Changes to an antibody Fv against a Devosia RelE/ParE family toxin

The chemical problem at this site was how to cover a small nonpolar patch while accommodating the charged side chains around it. The target, a type II toxin-antitoxin system RelE/ParE family toxin from Devosia, presented a mostly helical surface on which isoleucine, alanine, proline and valine lay among arginines, a lysine and an aspartate.

Target sequence: MKQRSVILLESAKRDLRDLTIWLAKEVSPAVARRYVDNVQSRIATLHLGAERGTIRDAGRALRVIGILPRTSLVFSVDDSHVYILRVLHGGQLFEFDDGDDQVDP

Starting Fv: VH: EVQLVESGGGLVQPGGSLRLSCAASGFTDDFDIMSWVRQAPGKGLEWVASILVDYGVTDYADSVKGRFTISADTSKNTAYLQMNSLRAEDTAVYYCARDDLLDDYLYLWGQGTLVTVSS VL: DIQMTQSPSSLSASVGDRVTITCRASQDIRSYLAWYQQKPGKAPKLLIYSATSLQSGVPSRFSGSGSGTDFTLTISSLQPEDFATYYCQQSYSDPWTFGQGTKVEIK

Here is the predicted structure of the unmutated complex.
Amino acid sequence: MKQRSVILLESAKRDLRDLTIWLAKEVSPAVARRYVDNVQSRIATLHLGAERGTIRDAGRALRVIGILPRTSLVFSVDDSHVYILRVLHGGQLFEFDDGDDQVDP
Amino acid sequence: EVQLVESGGGLVQPGGSLRLSCAASGFTDDFDIMSWVRQAPGKGLEWVASILVDYGVTDYADSVKGRFTISADTSKNTAYLQMNSLRAEDTAVYYCARDDLLDDYLYLWGQGTLVTVSS
Amino acid sequence: DIQMTQSPSSLSASVGDRVTITCRASQDIRSYLAWYQQKPGKAPKLLIYSATSLQSGVPSRFSGSGSGTDFTLTISSLQPEDFATYYCQQSYSDPWTFGQGTKVEIK
Repeated sequence: MKQRSVILLESAKRDLRDLTIWLAKEVSPAVARRYVDNVQSRIATLHLGAERGTIRDAGRALRVIGILPRTSLVFSVDDSHVYILRVLHGGQLFEFDDGDDQVDP
Repeated sequence: EVQLVESGGGLVQPGGSLRLSCAASGFTDDFDIMSWVRQAPGKGLEWVASILVDYGVTDYADSVKGRFTISADTSKNTAYLQMNSLRAEDTAVYYCARDDLLDDYLYLWGQGTLVTVSS
Repeated sequence: DIQMTQSPSSLSASVGDRVTITCRASQDIRSYLAWYQQKPGKAPKLLIYSATSLQSGVPSRFSGSGSGTDFTLTISSLQPEDFATYYCQQSYSDPWTFGQGTKVEIK
């Protein structure tokens, strides 16, 4: 199984920050920490077996996987890296073709 | 270099009120959490309250709910603990301490301010 | 609430001794555990976070281990400045709770 470095892009870091704040406000800081720790753990598993999930944007070779109930990753994979583009929670939308069409996660 | 300085402690009668302040040298981002932890004379540590500073998200120990209110003023880099309906068992050194939403440990502490509730 | 029980409540040891303090949580807290040192008349100071991670500026003779419910703070070679009370604290669930403390006295 090919081993790769997992890189969170700035857009994914922003998604995690927003998710963390939202959970802290809606539930509690403790729940936010635990959930986000779980999300980060699941992201880290992509260092092995990252060639998985549904390819949703063949032009950009983006993949989507569900990692927890109501949480999905959008990422791309090359020979040595996995680039995490987005961390989607709940009904968040991701635009795949420069804003032409949207796919509901 | 970065310091937390508590103030406002003192002697107060049961049923009285007191407001503690915790001045920080600055908040660095919107994940800053300020907490109050108290220590009764000769006793251990007890968490009292926390606030996620930029968003005003608060939490309280059951022993102080309804009596204490934590708040913050980001323009002054200061957190506050309003203590009402004080009881003898609230007598303690009150420390403010700093935490981060993504990290769950109190990495910076002030030197504490003594609150004595006595007739 | 999660109860944190420390053992022993106090101990005496000589400079150079290996000292072990244990902390038990009443339920699984994974690795959401910190250790603090408090010297008489002073504020607590963070030593270990996330059960095993050494805080910056803390001497390497301090180490933490464990996960789940059983945790250990170890001082590999006790120094005179290590006379203090040590507290564990869980941050897994609200409210945050501390152990009752372990007082370390140097003979």

All structures were computed, and each effect came from comparing predicted interfaces, so nothing was measured. Binder residues are labelled heavy-chain or light-chain and numbered sequentially along each chain. The parent sequence means the best design up to that point.

1. Following heavy-chain p.Tyr55Asn, predicted binding to the target was reduced. In the parent sequence, this CDR-H2 tyrosine rested against target Ile21, whereas the candidate could not be placed reliably. A short polar amide was probably a poor substitute for a ring beside a hydrocarbon side chain. Tyrosine was kept.

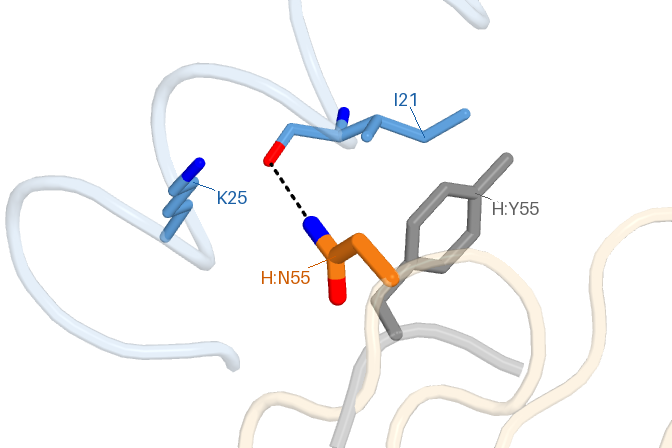
Heavy-chain p.Tyr55Asn, with the old side chain gray, the new one orange, and target Ile21 and Lys25 blue. Each close-up shows one of several predicted models, with close polar atoms joined by dashes; the text counts only contacts that most of the models share.

2. The sequence containing heavy-chain p.Asp29Gln and p.Leu52Ile with light-chain p.Tyr32Gly was predicted to bind more loosely. The original heavy-chain residues had only grazed the target, position 29 at Arg17 and position 52 at Ile21 and Ala24. Light-chain Tyr32 in CDR-L1 had lain against target Arg34 and Asp37, hydrogen bonding to the latter. Losing that ring was a plausible cause, but the changes came together and gave no dependable structure. None was retained.

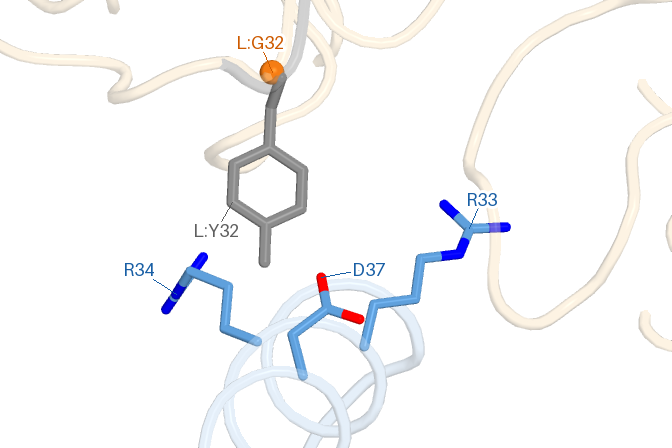
Light-chain p.Tyr32Gly, laid onto the earlier pose beside target Arg33, Arg34 and Asp37.

3. The binder was modified through light-chain p.Tyr92Phe, and its predicted affinity held roughly steady. Either CDR-L3 ring leaned on target Arg34, and the hydrogen bond to that residue survived because it came from the backbone. The hydroxyl therefore seemed dispensable. Light-chain Arg30 also came near the like charge of target Arg34. The parent sequence stood.

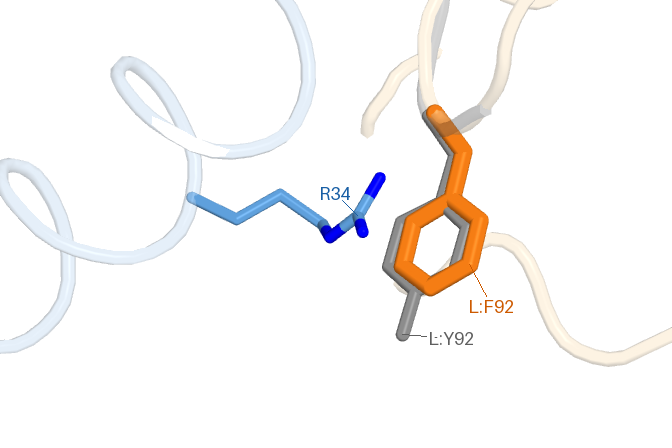
Light-chain p.Tyr92Phe beside target Arg34.

4. Modelling placed heavy-chain p.Leu101Phe below the parent sequence. This CDR-H3 leucine had nestled among target Thr20, Ile21, Ala24 and Pro29, with its backbone hydrogen bonded to Arg33. The candidate found no convincing position, suggesting that a larger, flat ring fitted this patch poorly despite being hydrophobic. Leucine stayed.

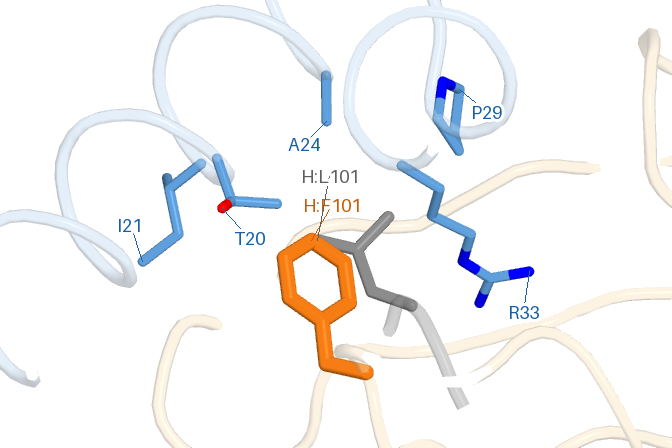
Heavy-chain p.Leu101Phe among target Thr20, Ile21, Ala24, Pro29 and Arg33.

5. Following light-chain p.Asp94Phe, predicted binding was enhanced. The CDR-L3 aspartate had merely brushed target Ser28 and Ala30, while phenylalanine settled onto Pro29 and Ala30. Light-chain Tyr32 also gained contact with target Arg33. Covering nonpolar surface probably paid more than holding a poorly engaged carboxylate there. This candidate became the parent sequence.

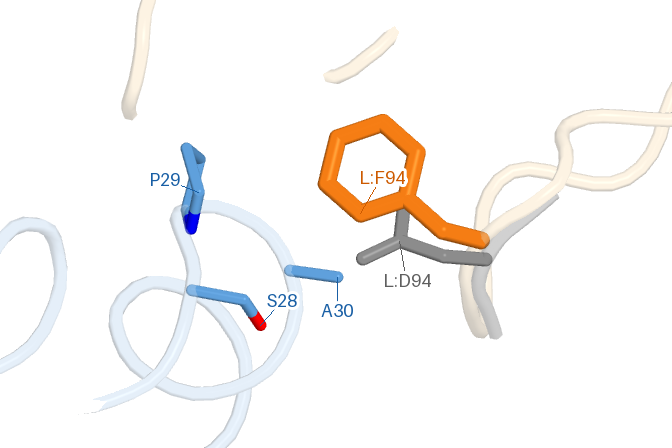
Light-chain p.Asp94Phe near target Ser28, Pro29 and Ala30, with the old binder laid onto the new pose.

6. The sequence containing light-chain p.Ser31Lys bound with much the same computed tightness. The CDR-L1 serine had no lasting contact, and lysine formed a salt bridge with target Asp37. The cost of desolvating the charges and ordering a flexible side chain may have cancelled the attraction. The change was dropped.

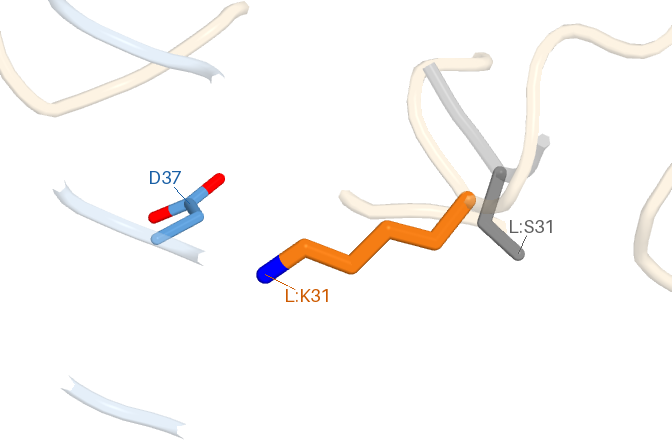
Light-chain p.Ser31Lys beside target Asp37.

7. With heavy-chain p.Phe31Leu and p.Val57Ala and light-chain p.Trp96Ala, the binder's expected affinity stayed about level. In CDR-H1, leucine still reached target Arg17 and Ile21 but lost Thr20, while the CDR-H2 alanine kept Pro29 and lost Lys25. Light-chain position 96 made no steady contact either way. The pose shifted, letting heavy-chain Asp59 touch target Pro29 and hydrogen bond to Ser28 and the Ala30 backbone. Meanwhile, heavy-chain Leu102 left target Val36, and light-chain Tyr32 left target Arg33 and Arg34. Gains and losses apparently balanced, and nothing was carried forward.

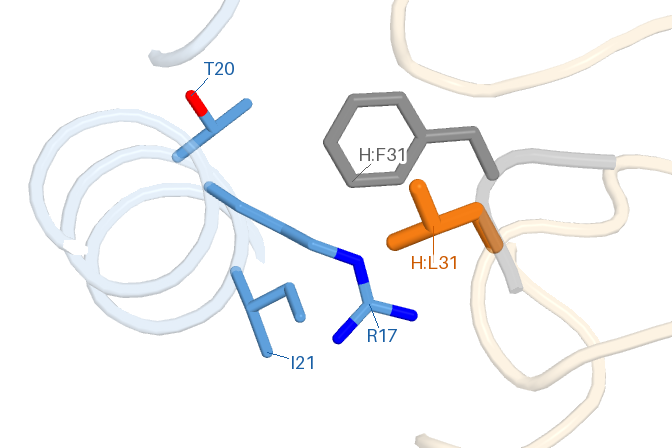
Heavy-chain p.Phe31Leu beside target Arg17, Thr20 and Ile21.

8. The prediction put heavy-chain p.Val57Ile far below the parent sequence. Valine had sat against target Lys25 and Pro29, and with isoleucine no trustworthy complex emerged. Since alanine had been tolerated alongside other changes, crowding was a reasonable guess, although the contacts did not explain so large a penalty for one methylene group. Valine remained.

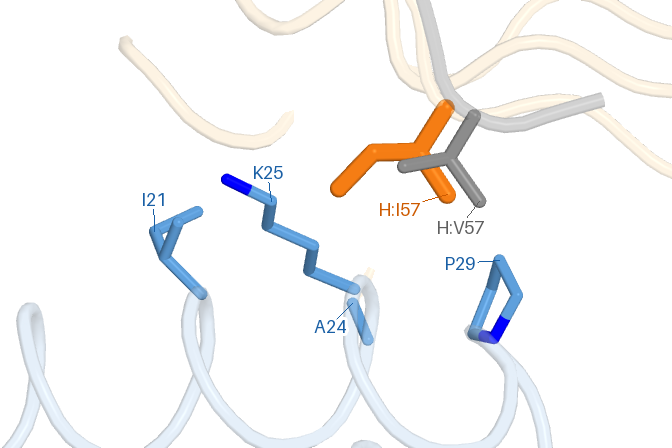
Heavy-chain p.Val57Ile near target Ile21, Ala24, Lys25 and Pro29.

9. Following heavy-chain p.Asp30Glu, modelled binding was strengthened. Both CDR-H1 acids formed a salt bridge with target Arg17, but glutamate also lay against the arginine. Its extra length seemingly added close contact without sacrificing the charge pair. The change entered the parent sequence.

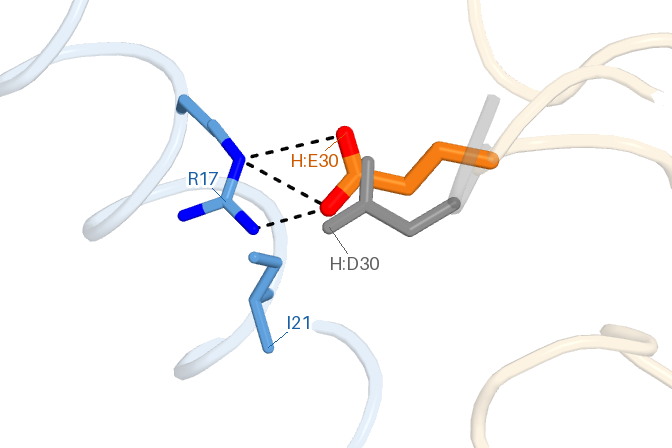
Heavy-chain p.Asp30Glu beside target Arg17 and Ile21.

10. The sequence containing the reversion light-chain p.Phe94Asp was predicted to bind far more loosely. The ring's cover of target Pro29 and Ala30 gave way to glancing contact with Ser28 and Ala30. Heavy-chain Leu101, Leu102 and Asp104 picked up target Ala24, Thr20 and Arg33 respectively, and light-chain Arg30 moved clear of target Arg34, but these gains evidently did not compensate. Phenylalanine stayed in the parent sequence.

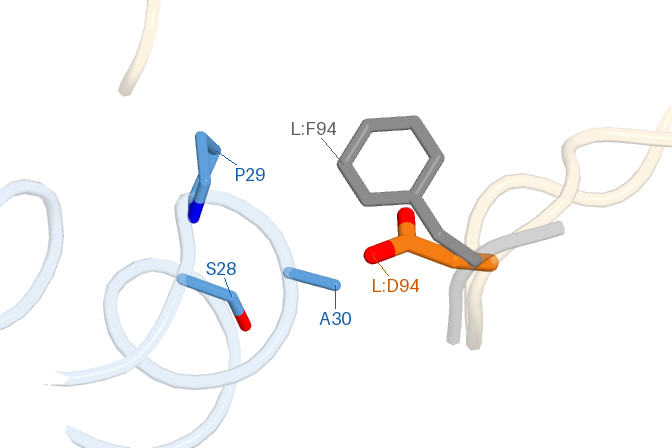
Light-chain p.Phe94Asp near target Ser28, Pro29 and Ala30.

11. The binder was modified through light-chain p.Phe94Asp, p.Pro95Ala and p.Trp96Val, and its predicted affinity rose. This time the aspartate hydrogen bonded to target Ser28 and the Ala30 backbone, and also pressed against Ala30. Neither neighbour made steady target contact before or after. The other adjustments of the previous candidate recurred, while heavy-chain Asp99 lost its salt bridge to target Arg33. Because the reversion alone had done badly, replacing the rigid proline and bulky tryptophan probably let CDR-L3 aim the carboxylate at its partners, though their separate roles were unresolved. All three changes were carried forward.

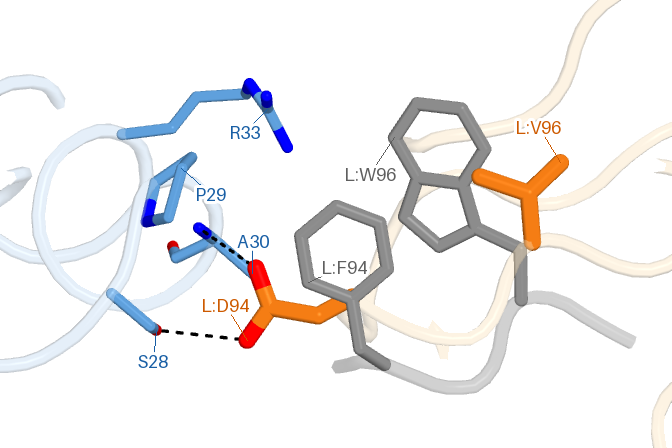
Light-chain p.Phe94Asp and p.Trp96Val with target Ser28, Pro29, Ala30 and Arg33.

12. Modelling placed heavy-chain p.Asp99Gln about level with the parent sequence. This CDR-H3 aspartate no longer held the target, and glutamine only skimmed target Arg33. That arginine gained a hydrogen bond from the heavy-chain Asp103 backbone but lost its packing and salt bridge with heavy-chain Asp104. The trade appeared even and was not adopted.

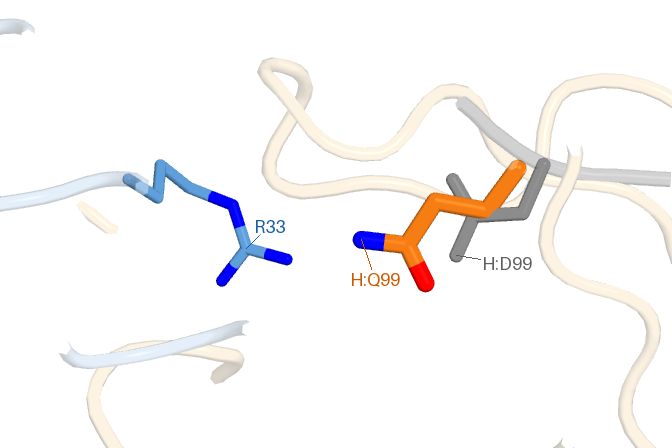
Heavy-chain p.Asp99Gln beside target Arg33.

13. Following heavy-chain p.Gly56Asp with light-chain p.Ser31Lys and p.Thr52Ser, predicted binding was essentially unaltered. These positions, in CDR-H2, CDR-L1 and CDR-L2 respectively, had no persistent target contact in either form, which likely explained the indifference. The parent sequence was kept.

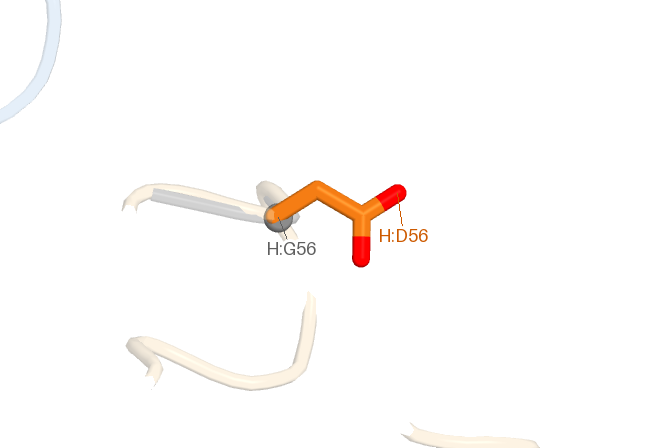
Heavy-chain p.Gly56Asp, with no target residue near enough to draw.

14. The sequence containing heavy-chain p.Leu102Trp with light-chain p.Tyr32Trp and p.Asp94Thr was expected to bind far more loosely. Heavy-chain Leu102 had covered target Thr20 and Val36. Light-chain Tyr32 had met target Arg33, Arg34 and Asp37, and light-chain Asp94 had bonded to target Ser28 and Ala30. The candidate's placement was uncertain. Bulky indoles or lost hydrogen bonds could have been responsible, but no single change could be blamed, and all were discarded.

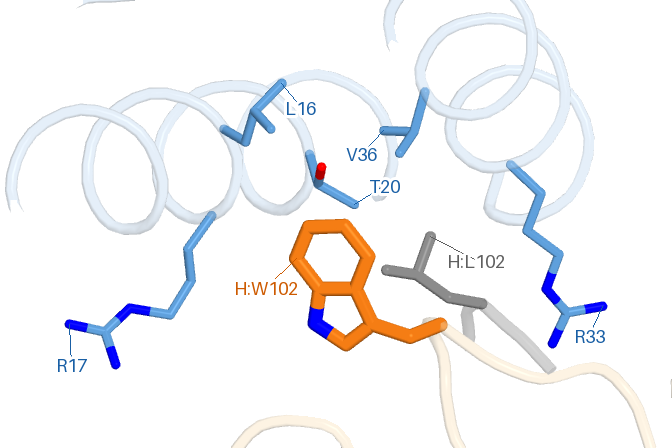
Heavy-chain p.Leu102Trp among target Leu16, Arg17, Thr20, Arg33 and Val36.

15. When light-chain p.Ser31Lys was made alone in the current parent sequence, computed affinity held about steady. Lysine again formed a salt bridge with target Asp37 where serine had no stable partner, and again the pair seemed to bring little net benefit. Serine was retained.

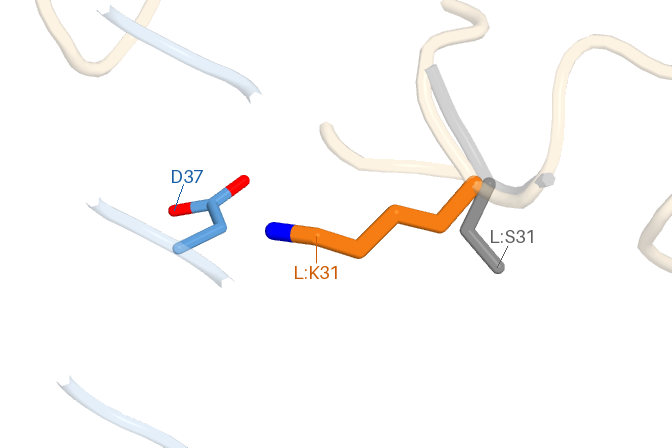
Light-chain p.Ser31Lys with target Asp37.

The best design was candidate 11, which differed from the start by heavy-chain p.Asp30Glu and light-chain p.Pro95Ala and p.Trp96Val. Its predicted binding was far better than that of the starting Fv, with moderate confidence in the modelled interface.

Final Fv: VH: EVQLVESGGGLVQPGGSLRLSCAASGFTDEFDIMSWVRQAPGKGLEWVASILVDYGVTDYADSVKGRFTISADTSKNTAYLQMNSLRAEDTAVYYCARDDLLDDYLYLWGQGTLVTVSS VL: DIQMTQSPSSLSASVGDRVTITCRASQDIRSYLAWYQQKPGKAPKLLIYSATSLQSGVPSRFSGSGSGTDFTLTISSLQPEDFATYYCQQSYSDAVTFGQGTKVEIK

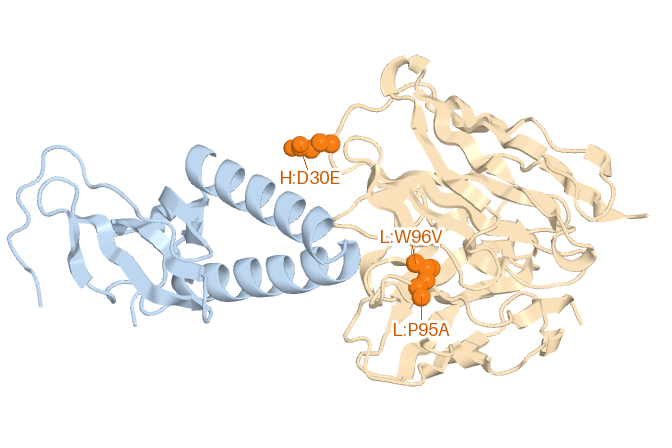
The final complex, with the target pale blue, the binder pale orange, and side chains differing from the start as orange spheres.

Overall, the predictions favored closely sized hydrophobic residues over the target patch formed by Thr20, Ile21, Ala24, Pro29 and Val36, supplied by heavy-chain Phe31, Tyr55, Val57, Leu101 and Leu102. Around it, they favored glutamate at heavy-chain position 30 for target Arg17, tyrosine at light-chain position 32 for target Arg33, Arg34 and Asp37, and either tyrosine or phenylalanine at light-chain position 92 for target Arg34. Target Arg33 was also held by heavy-chain Asp104 and the backbones of heavy-chain Leu101 and light-chain Ser91. The preference at light-chain position 94 depended on its loop: phenylalanine did better than aspartate when proline and tryptophan followed, but aspartate followed by alanine and valine did better still.

The predictions argued against added bulk at heavy-chain positions 57 and 101, against a small polar residue at heavy-chain position 55, and, less certainly, against replacing light-chain Tyr32 or enlarging heavy-chain Leu102. An extra salt bridge to target Asp37 brought no clear predicted gain.